# Tuning a minibinder against a DUF6916 family protein

A glutamate stands out at this site, its charged side chain lying beside a hydrophobic patch of phenylalanine, valine and isoleucine. It belongs to the target, a DUF6916 family protein from Alphaproteobacteria, whose sequence here may cover only one domain.

Target sequence: METLTTLTIKTFEALGDNNFILRAQNGEDTLTLELIEVKAMGQAEREGGAFAILFQGPPQPKLDQATYGLEHSELGTVALFLVPVAEKAVGFQYEAIFT

Starting minibinder, 88 residues: SEKEEELELLRQNVIYFGARGVKNFNKEHSKKIKEIAEEIVKEFKEKRDLEEVLKKLRKFFQELDLDKKKLKEVEDAVKDVIKKFLKQ

Predicted complex (target, then binder):
Amino acid sequence: METLTTLTIKTFEALGDNNFILRAQNGEDTLTLELIEVKAMGQAEREGGAFAILFQGPPQPKLDQATYGLEHSELGTVALFLVPVAEKAVGFQYEAIFT
Amino acid sequence: SEKEEELELLRQNVIYFGARGVKNFNKEHSKKIKEIAEEIVKEFKEKRDLEEVLKKLRKFFQELDLDKKKLKEVEDAVKDVIKKFLKQ
Repeated sequence: METLTTLTIKTFEALGDNNFILRAQNGEDTLTLELIEVKAMGQAEREGGAFAILFQGPPQPKLDQATYGLEHSELGTVALFLVPVAEKAVGFQYEAIFT
Repeated sequence: SEKEEELELLRQNVIYFGARGVKNFNKEHSKKIKEIAEEIVKEFKEKRDLEEVLKKLRKFFQELDLDKKKLKEVEDAVKDVIKKFLKQ
């Protein structure tokens, strides 16, 4: 669980694939969260500054705010604290911040 | 452990809603909010009392540039997390 301290806004901006996979505890069901926005938040103690990333999820299920392990082909598994921030016709949106 | 996971969730809620609540987020905000989060985790770990945690939270965040609506969002997030831990 050491990857969060090495991530920068450029890490996410450079991804060739925007799909992040969340697996259910049963190991079979998956949920795809699509990275749709990466936005600077200002200066912070983090190298490269603070930033936020926004994910688009499906209409169901709705994820509660919590820390989830998300799998990505380039990053491996990253643990992100996700907060539901919007409900759209196509599904819920979630945000993580890096400060 | 389950208790460490609970304290981590509390820490993350303070950091997230604090950071989203301040105007013109900067390095000083980043440092102060993380310090507040540690103080809130310590207060709950020591006293396990929702009202004492909320009182301390309000005091710390009054020194930051949050309006009443944003402060309420931080308080509500902390309240929800702590109520789950206390099962009240």

All structures and binding effects below were computed rather than measured, so any of them may be mistaken.

At the start, binder Y16 in helix 1 lay across the target's F81, V83 and I97 and hydrogen-bonded to that glutamate, E95. Binder F25, in a loop, covered the target's A50 and T99, while helix 2 followed the target's Q43–E45 loop. Each variant was made from, and compared with, the best design so far, called the reference.

## Helix 1 and the target's strands

The variant L9F/Y16W/F17L/R20K was predicted to destabilize the complex greatly and was dropped. The binder's new F9 and W16 both reached additional target residues, and K20 kept the salt bridge that arginine had made with target E95. Tryptophan, however, lost the tyrosine's hydrogen bond to E95, and L17 gave up a faint touch on the target's Q65 and V83. The added packing may not have repaid those losses.

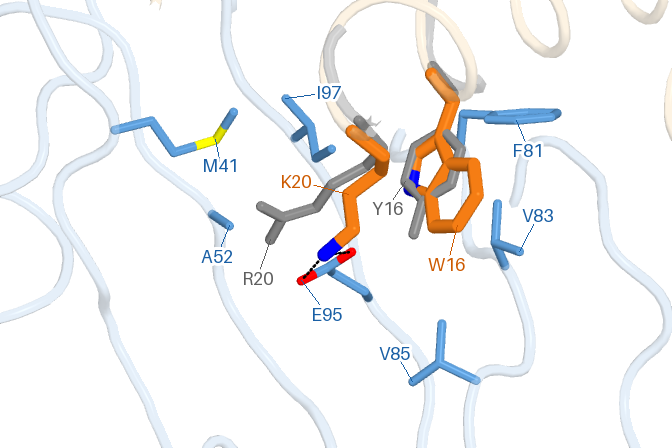
Y16->W and R20->K near target M41, F81, V83, V85, E95 and I97, with old side chains gray, new ones orange and target residues blue. These views use one predicted model apiece and draw its polar contacts as dashes; some don't hold up in repeat predictions, and the text doesn't count them.

L9->Q/R20->K/H29->K/A77->G was computed to be favorable and became the reference. Binder Q9 moved from the target's F81 to A66. K20 left target M41 but held the E95 salt bridge, despite lying near the target's like-charged K39. K29 stayed clear of the target, and G77 only grazed its Q65. Elsewhere, binder S30 and K31 gained hydrogen bonds to target E45, and F25 reached target A44. This closer fit along the loop may explain the gain, though no single edit could be credited.

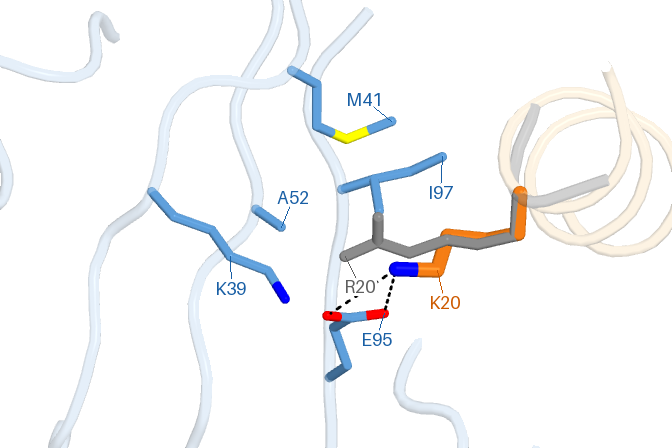
R20->K beside target K39, M41, E95 and I97.

With Y16->F/N26->L/K27->L/S30->I, the design was far inferior by the score, and no binding arrangement could be modelled reliably. Phenylalanine lacks the hydroxyl that binder Y16 offered target E95, and isoleucine lacks the one S30 offered target E45. Those deletions were plausible causes, although the two leucines facing the target's loop could also have contributed.

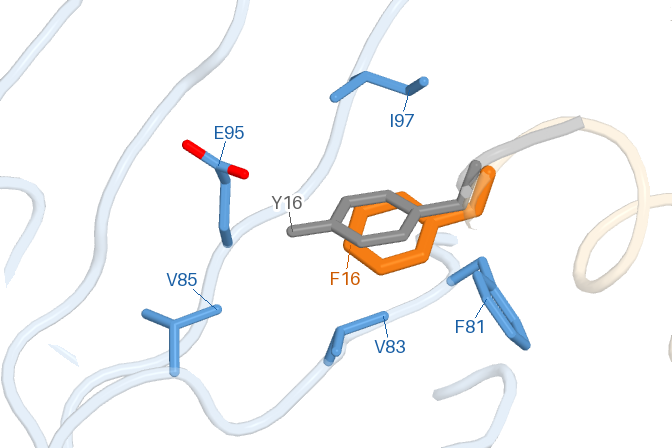
Y16->F laid onto the reference pose, near target F81, V83, E95 and I97.

## The margins of the hydrophobic patch

I15->F/K84->H was expected to be a much weaker binder. Phenylalanine pressed against the target's I97 and T99, which isoleucine had only brushed, while H84 in helix 4 lost a salt bridge to target D64. Binder S30 and K31 also lost their hydrogen bonds to target E45. The larger ring may have nudged helix 2 away, but the missing salt bridge was another candidate.

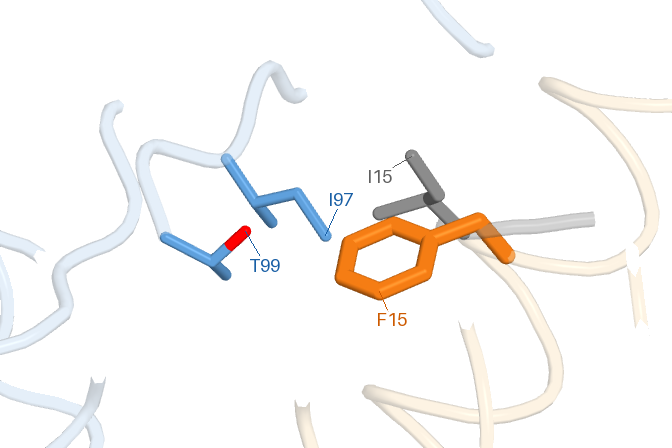
I15->F beside target I97 and T99.

The pair K20->D/S30->V was computed to be highly unfavorable and left the binder's placement uncertain. Aspartate put a negative charge where binder K20 had paired with target E95, probably turning attraction into repulsion. Valine also removed the hydroxyl that had bonded to target E45.

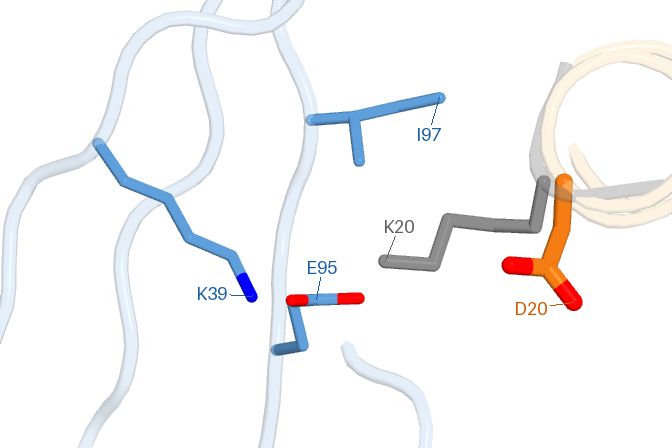
K20->D laid onto the reference pose, near target K39, E95 and I97.

Q9->E/F17->V/N26->Q/K31->R came out inferior by the score. Binder E9 hydrogen-bonded to target Q65, Q26 made a backbone bond with target Q43, and R31 formed a salt bridge with target E45. Against this, V17 no longer reached Q65 as phenylalanine had, and the side chain at 30 and backbone bond at 31 no longer linked the binder to E45 as before. The new polar contacts apparently did not compensate.

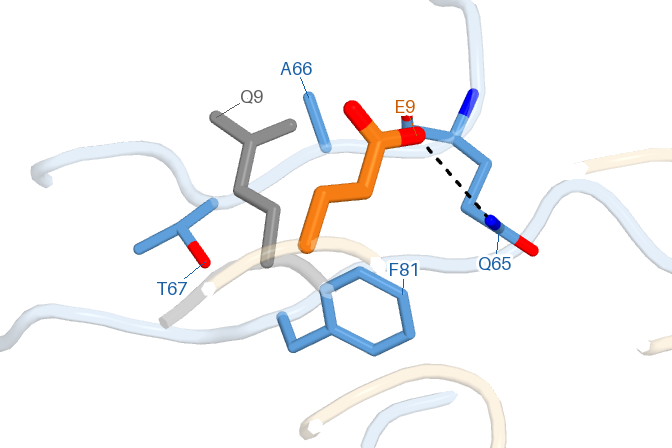
Q9->E near target Q65, A66, T67 and F81.

## Behind the interface and across its face

K42->E/V74->G was predicted to stabilize the complex, and both edits were carried into the new reference. Neither binder position, in helices 2 and 4 respectively, made lasting contact with the target before or after. The contacts did not explain this gain.

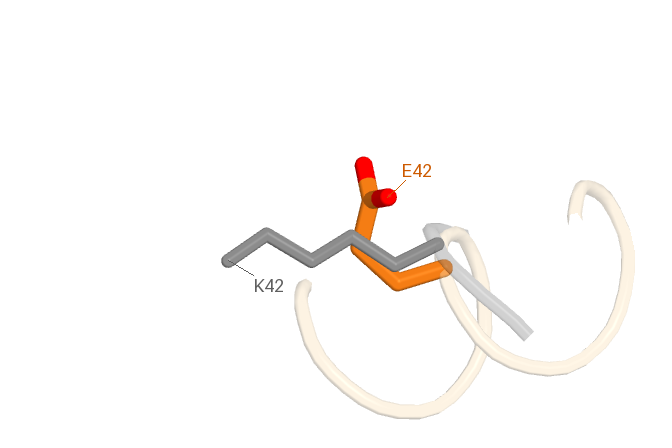
K42->E on the binder, with no target residue close enough to be drawn.

For I15->Y/Y16->M/F25->T/K31->Y, the expectation was a far weaker binder, with no trustworthy pose. Methionine removed both the ring and the hydroxyl of binder Y16, and threonine offered much less surface than F25 to the target's A44, A50 and T99. Losing two aromatic contacts together was a likely cause, though the added tyrosines could not be cleared.

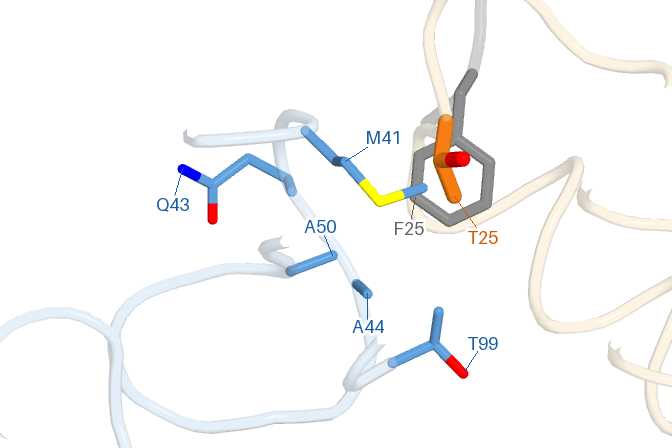
F25->T laid onto the reference pose, near target M41, A44, A50 and T99.

Y16->H/K31->R was computed to be strongly unfavorable. Histidine touched the same target residues as tyrosine but made no hydrogen bond to E95, and R31 stayed against target E45 without the backbone bond. Binder F17 also came away from target Q65. The other variant with R31 had suffered less, which suggested that the shorter, more polar ring at position 16 was part of the cost.

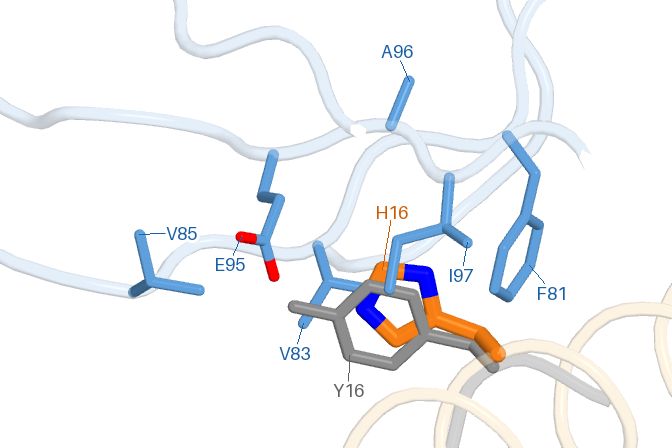
Y16->H among target F81, V83, V85, E95 and I97.

The score rated E5->P/G77->E inferior to the reference. Binder position 5 remained away from the target, but proline can disturb a helix. E77 leaned on target Q65, and binder Q9 left target A66 to bond with the Q65 backbone. Meanwhile, binder F17 lost its contact with Q65, perhaps because glutamate crowded that spot.

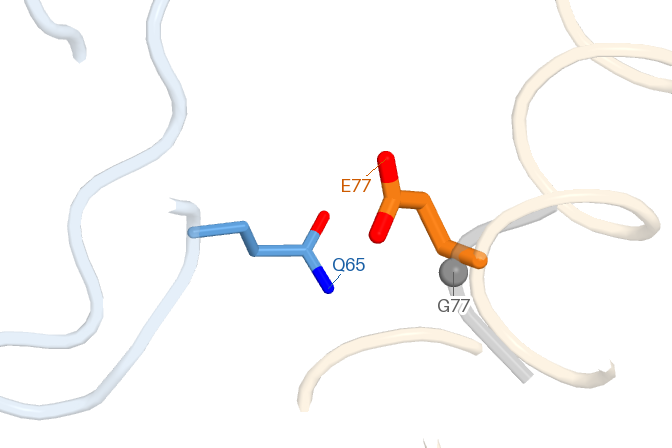
G77->E beside target Q65.

## The target's Q43–E45 loop and Q65 flank

K27->P/S30->Q was predicted to leave the complex about as stable as before, so the reference was kept. Proline has no backbone NH, and the binder's backbone bond to target Q43 disappeared, although the ring nestled against Q43 and A44. Binder Q30 hydrogen-bonded to the backbone of target E45 and reached target T99. These gains seemed to balance the losses, which included the backbone bond between binder K31 and E45.

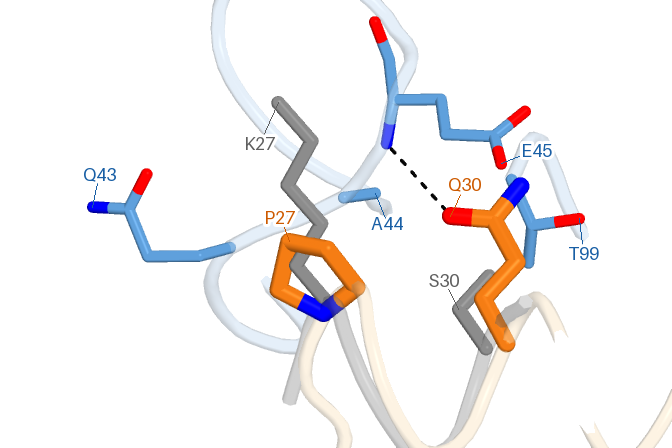
S30->Q and K27->P along target Q43, A44, E45 and T99.

A weaker binder was expected from Q9->E/I15->L/K27->D/K31->R. Binder E9 contacted the target's A66 and F81 and bonded to its T67 backbone. L15 only skimmed target T99, and D27 preserved the backbone bond to target Q43. However, binder positions 30 and 31 lost their hydrogen bonds to target E45, and F25 slipped off target A44. A looser hold on the loop may have outweighed the gains in helix 1.

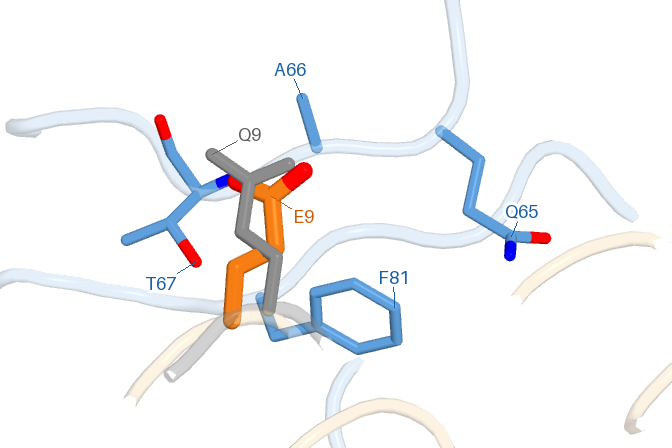
Q9->E next to target Q65, A66, T67 and F81.

E8->I/F17->L was predicted to destabilize the complex severely. Binder position 8 faced no target residue in either form, while leucine lost the contact F17 had made with target Q65. Binder K31 also lost its backbone bond to target E45. Every replacement of F17 had accompanied a decline, hinting that its ring mattered, but these modest contact changes did not account for so large a drop.

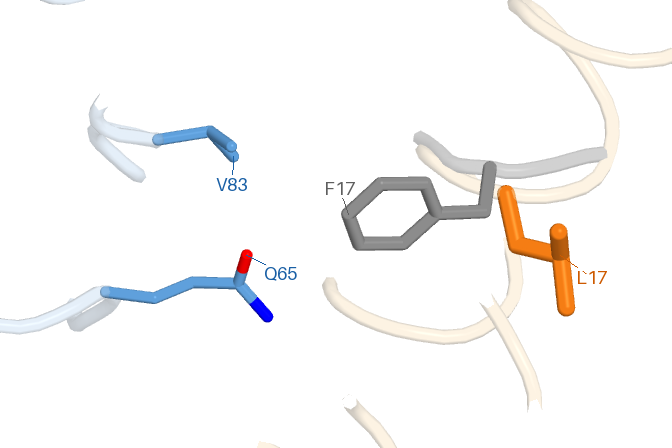
F17->L near target Q65 and V83.

F25->Y/S30->M proved unfavorable in the computation. Binder Y25 left the target's A44, A50 and T99 for M41 and G42, and bonded to the Q43 backbone. M30 touched target T99 but gave up serine's bond to target E45. Binder K27 and K31 lost their backbone bonds to the loop as well. The added hydroxyl may have drawn the ring out of its nonpolar seat.

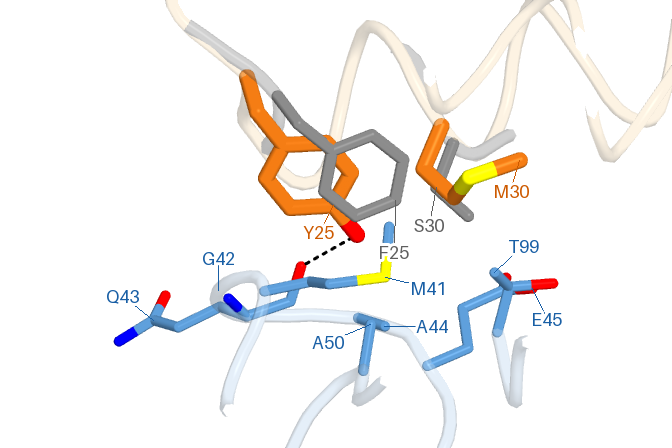
F25->Y and S30->M near target M41, G42, Q43, A44, E45, A50 and T99.

## Around the target's I97 and T99

Y16->W/K34->W was far inferior by the score, and its docking could not be established with confidence. Binder K34 had formed a salt bridge with target E45 and a hydrogen bond to the target's T99 backbone. Tryptophan could not supply that charge, and at position 16 it had already failed to reproduce the bond to target E95. Either change might have been responsible.

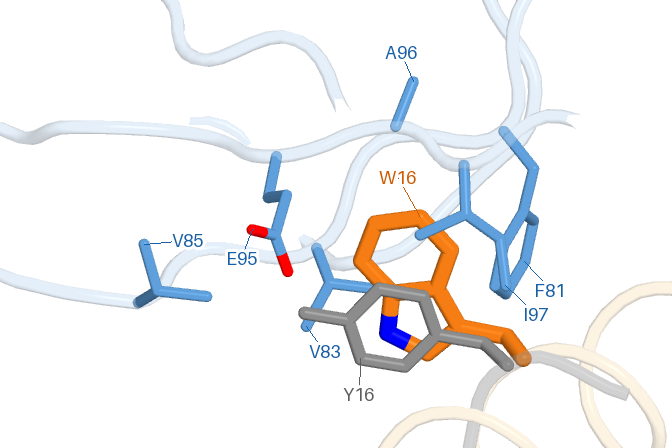
Y16->W laid onto the reference pose, among target F81, V83, V85, E95 and I97.

The edits I15->Y/S30->T were computed to be very unfavorable. Binder Y15 gained a hydrogen bond to target T99, but T30 only grazed the target's A44 and T99 and made no bond to E45 despite having a hydroxyl. Binder K31 lost E45 too, and F25 shifted toward the target's M41 and G42. As with phenylalanine, a ring at position 15 coincided with loss of the E45 hydrogen bonds, though threonine's branch may also have fitted poorly.

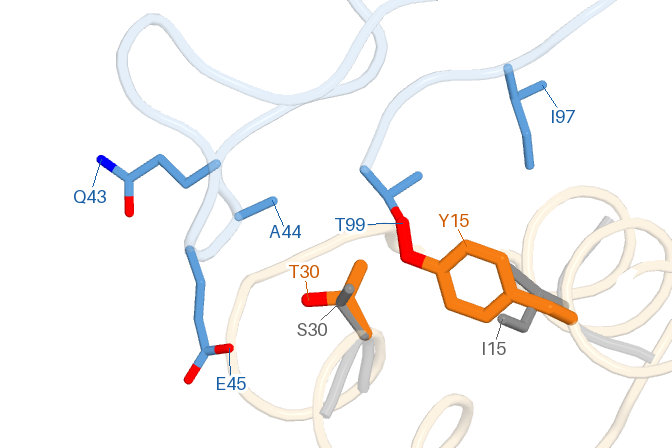
S30->T and I15->Y near target Q43, A44, E45, I97 and T99.

Y16->W/K20->M/K27->Q/K31->E was expected to bind much more weakly and yielded no dependable pose. The edits removed both the binder's hydroxyl and its positive charge at target E95, and placed a glutamate beside target E45. Poor complementarity to both acids was a reasonable inference, while the effect of Q27 remained unknown.

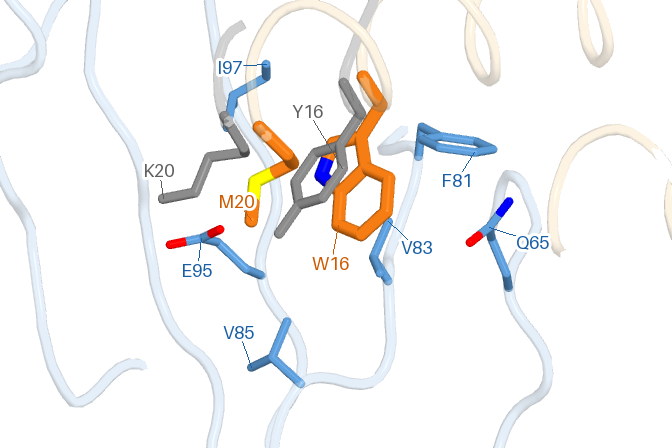
Y16->W and K20->M laid onto the reference pose, near target F81, V83, E95 and I97.

## What this target wants

The best design combined L9->Q/R20->K/H29->K/A77->G with K42->E/V74->G. It was far superior to the start by the score, and its interface was predicted with confidence.

Final sequence: SEKEEELEQLRQNVIYFGAKGVKNFNKEKSKKIKEIAEEIVEEFKEKRDLEEVLKKLRKFFQELDLDKKKLKEGEDGVKDVIKKFLKQ

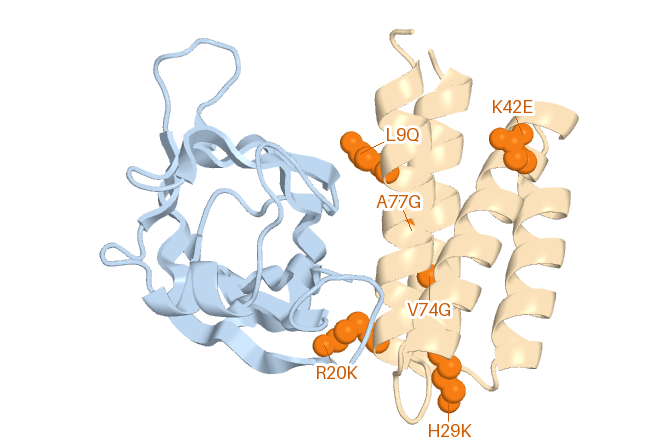
The whole final complex, with the target pale blue, the binder pale orange and side chains that differ from the start as orange spheres.

Because edits always came in groups, these preferences are inferences. The predictions favored tyrosine at binder position 16, with its ring over the target's F81, V83 and I97 and its hydroxyl on E95, supported by a positive side chain at 20. They also favored phenylalanine at binder 17, against target Q65, and at 25, over target A44, A50 and T99. Binder Q9, Q12 and N13 completed the helix 1 face.

Along the target's loop, the predictions favored a backbone bond from binder 27 to Q43, with serine at 30 and lysines at 31 and 34 attending to E45. Glutamine at 30 was tolerated together with proline at 27. They disfavored aromatic rings at binder 15, nonpolar or beta-branched residues at 30, and acids facing either target glutamate. Extra contacts generally did not pay when the hydrogen bonds to the target's E95 or E45 were lost.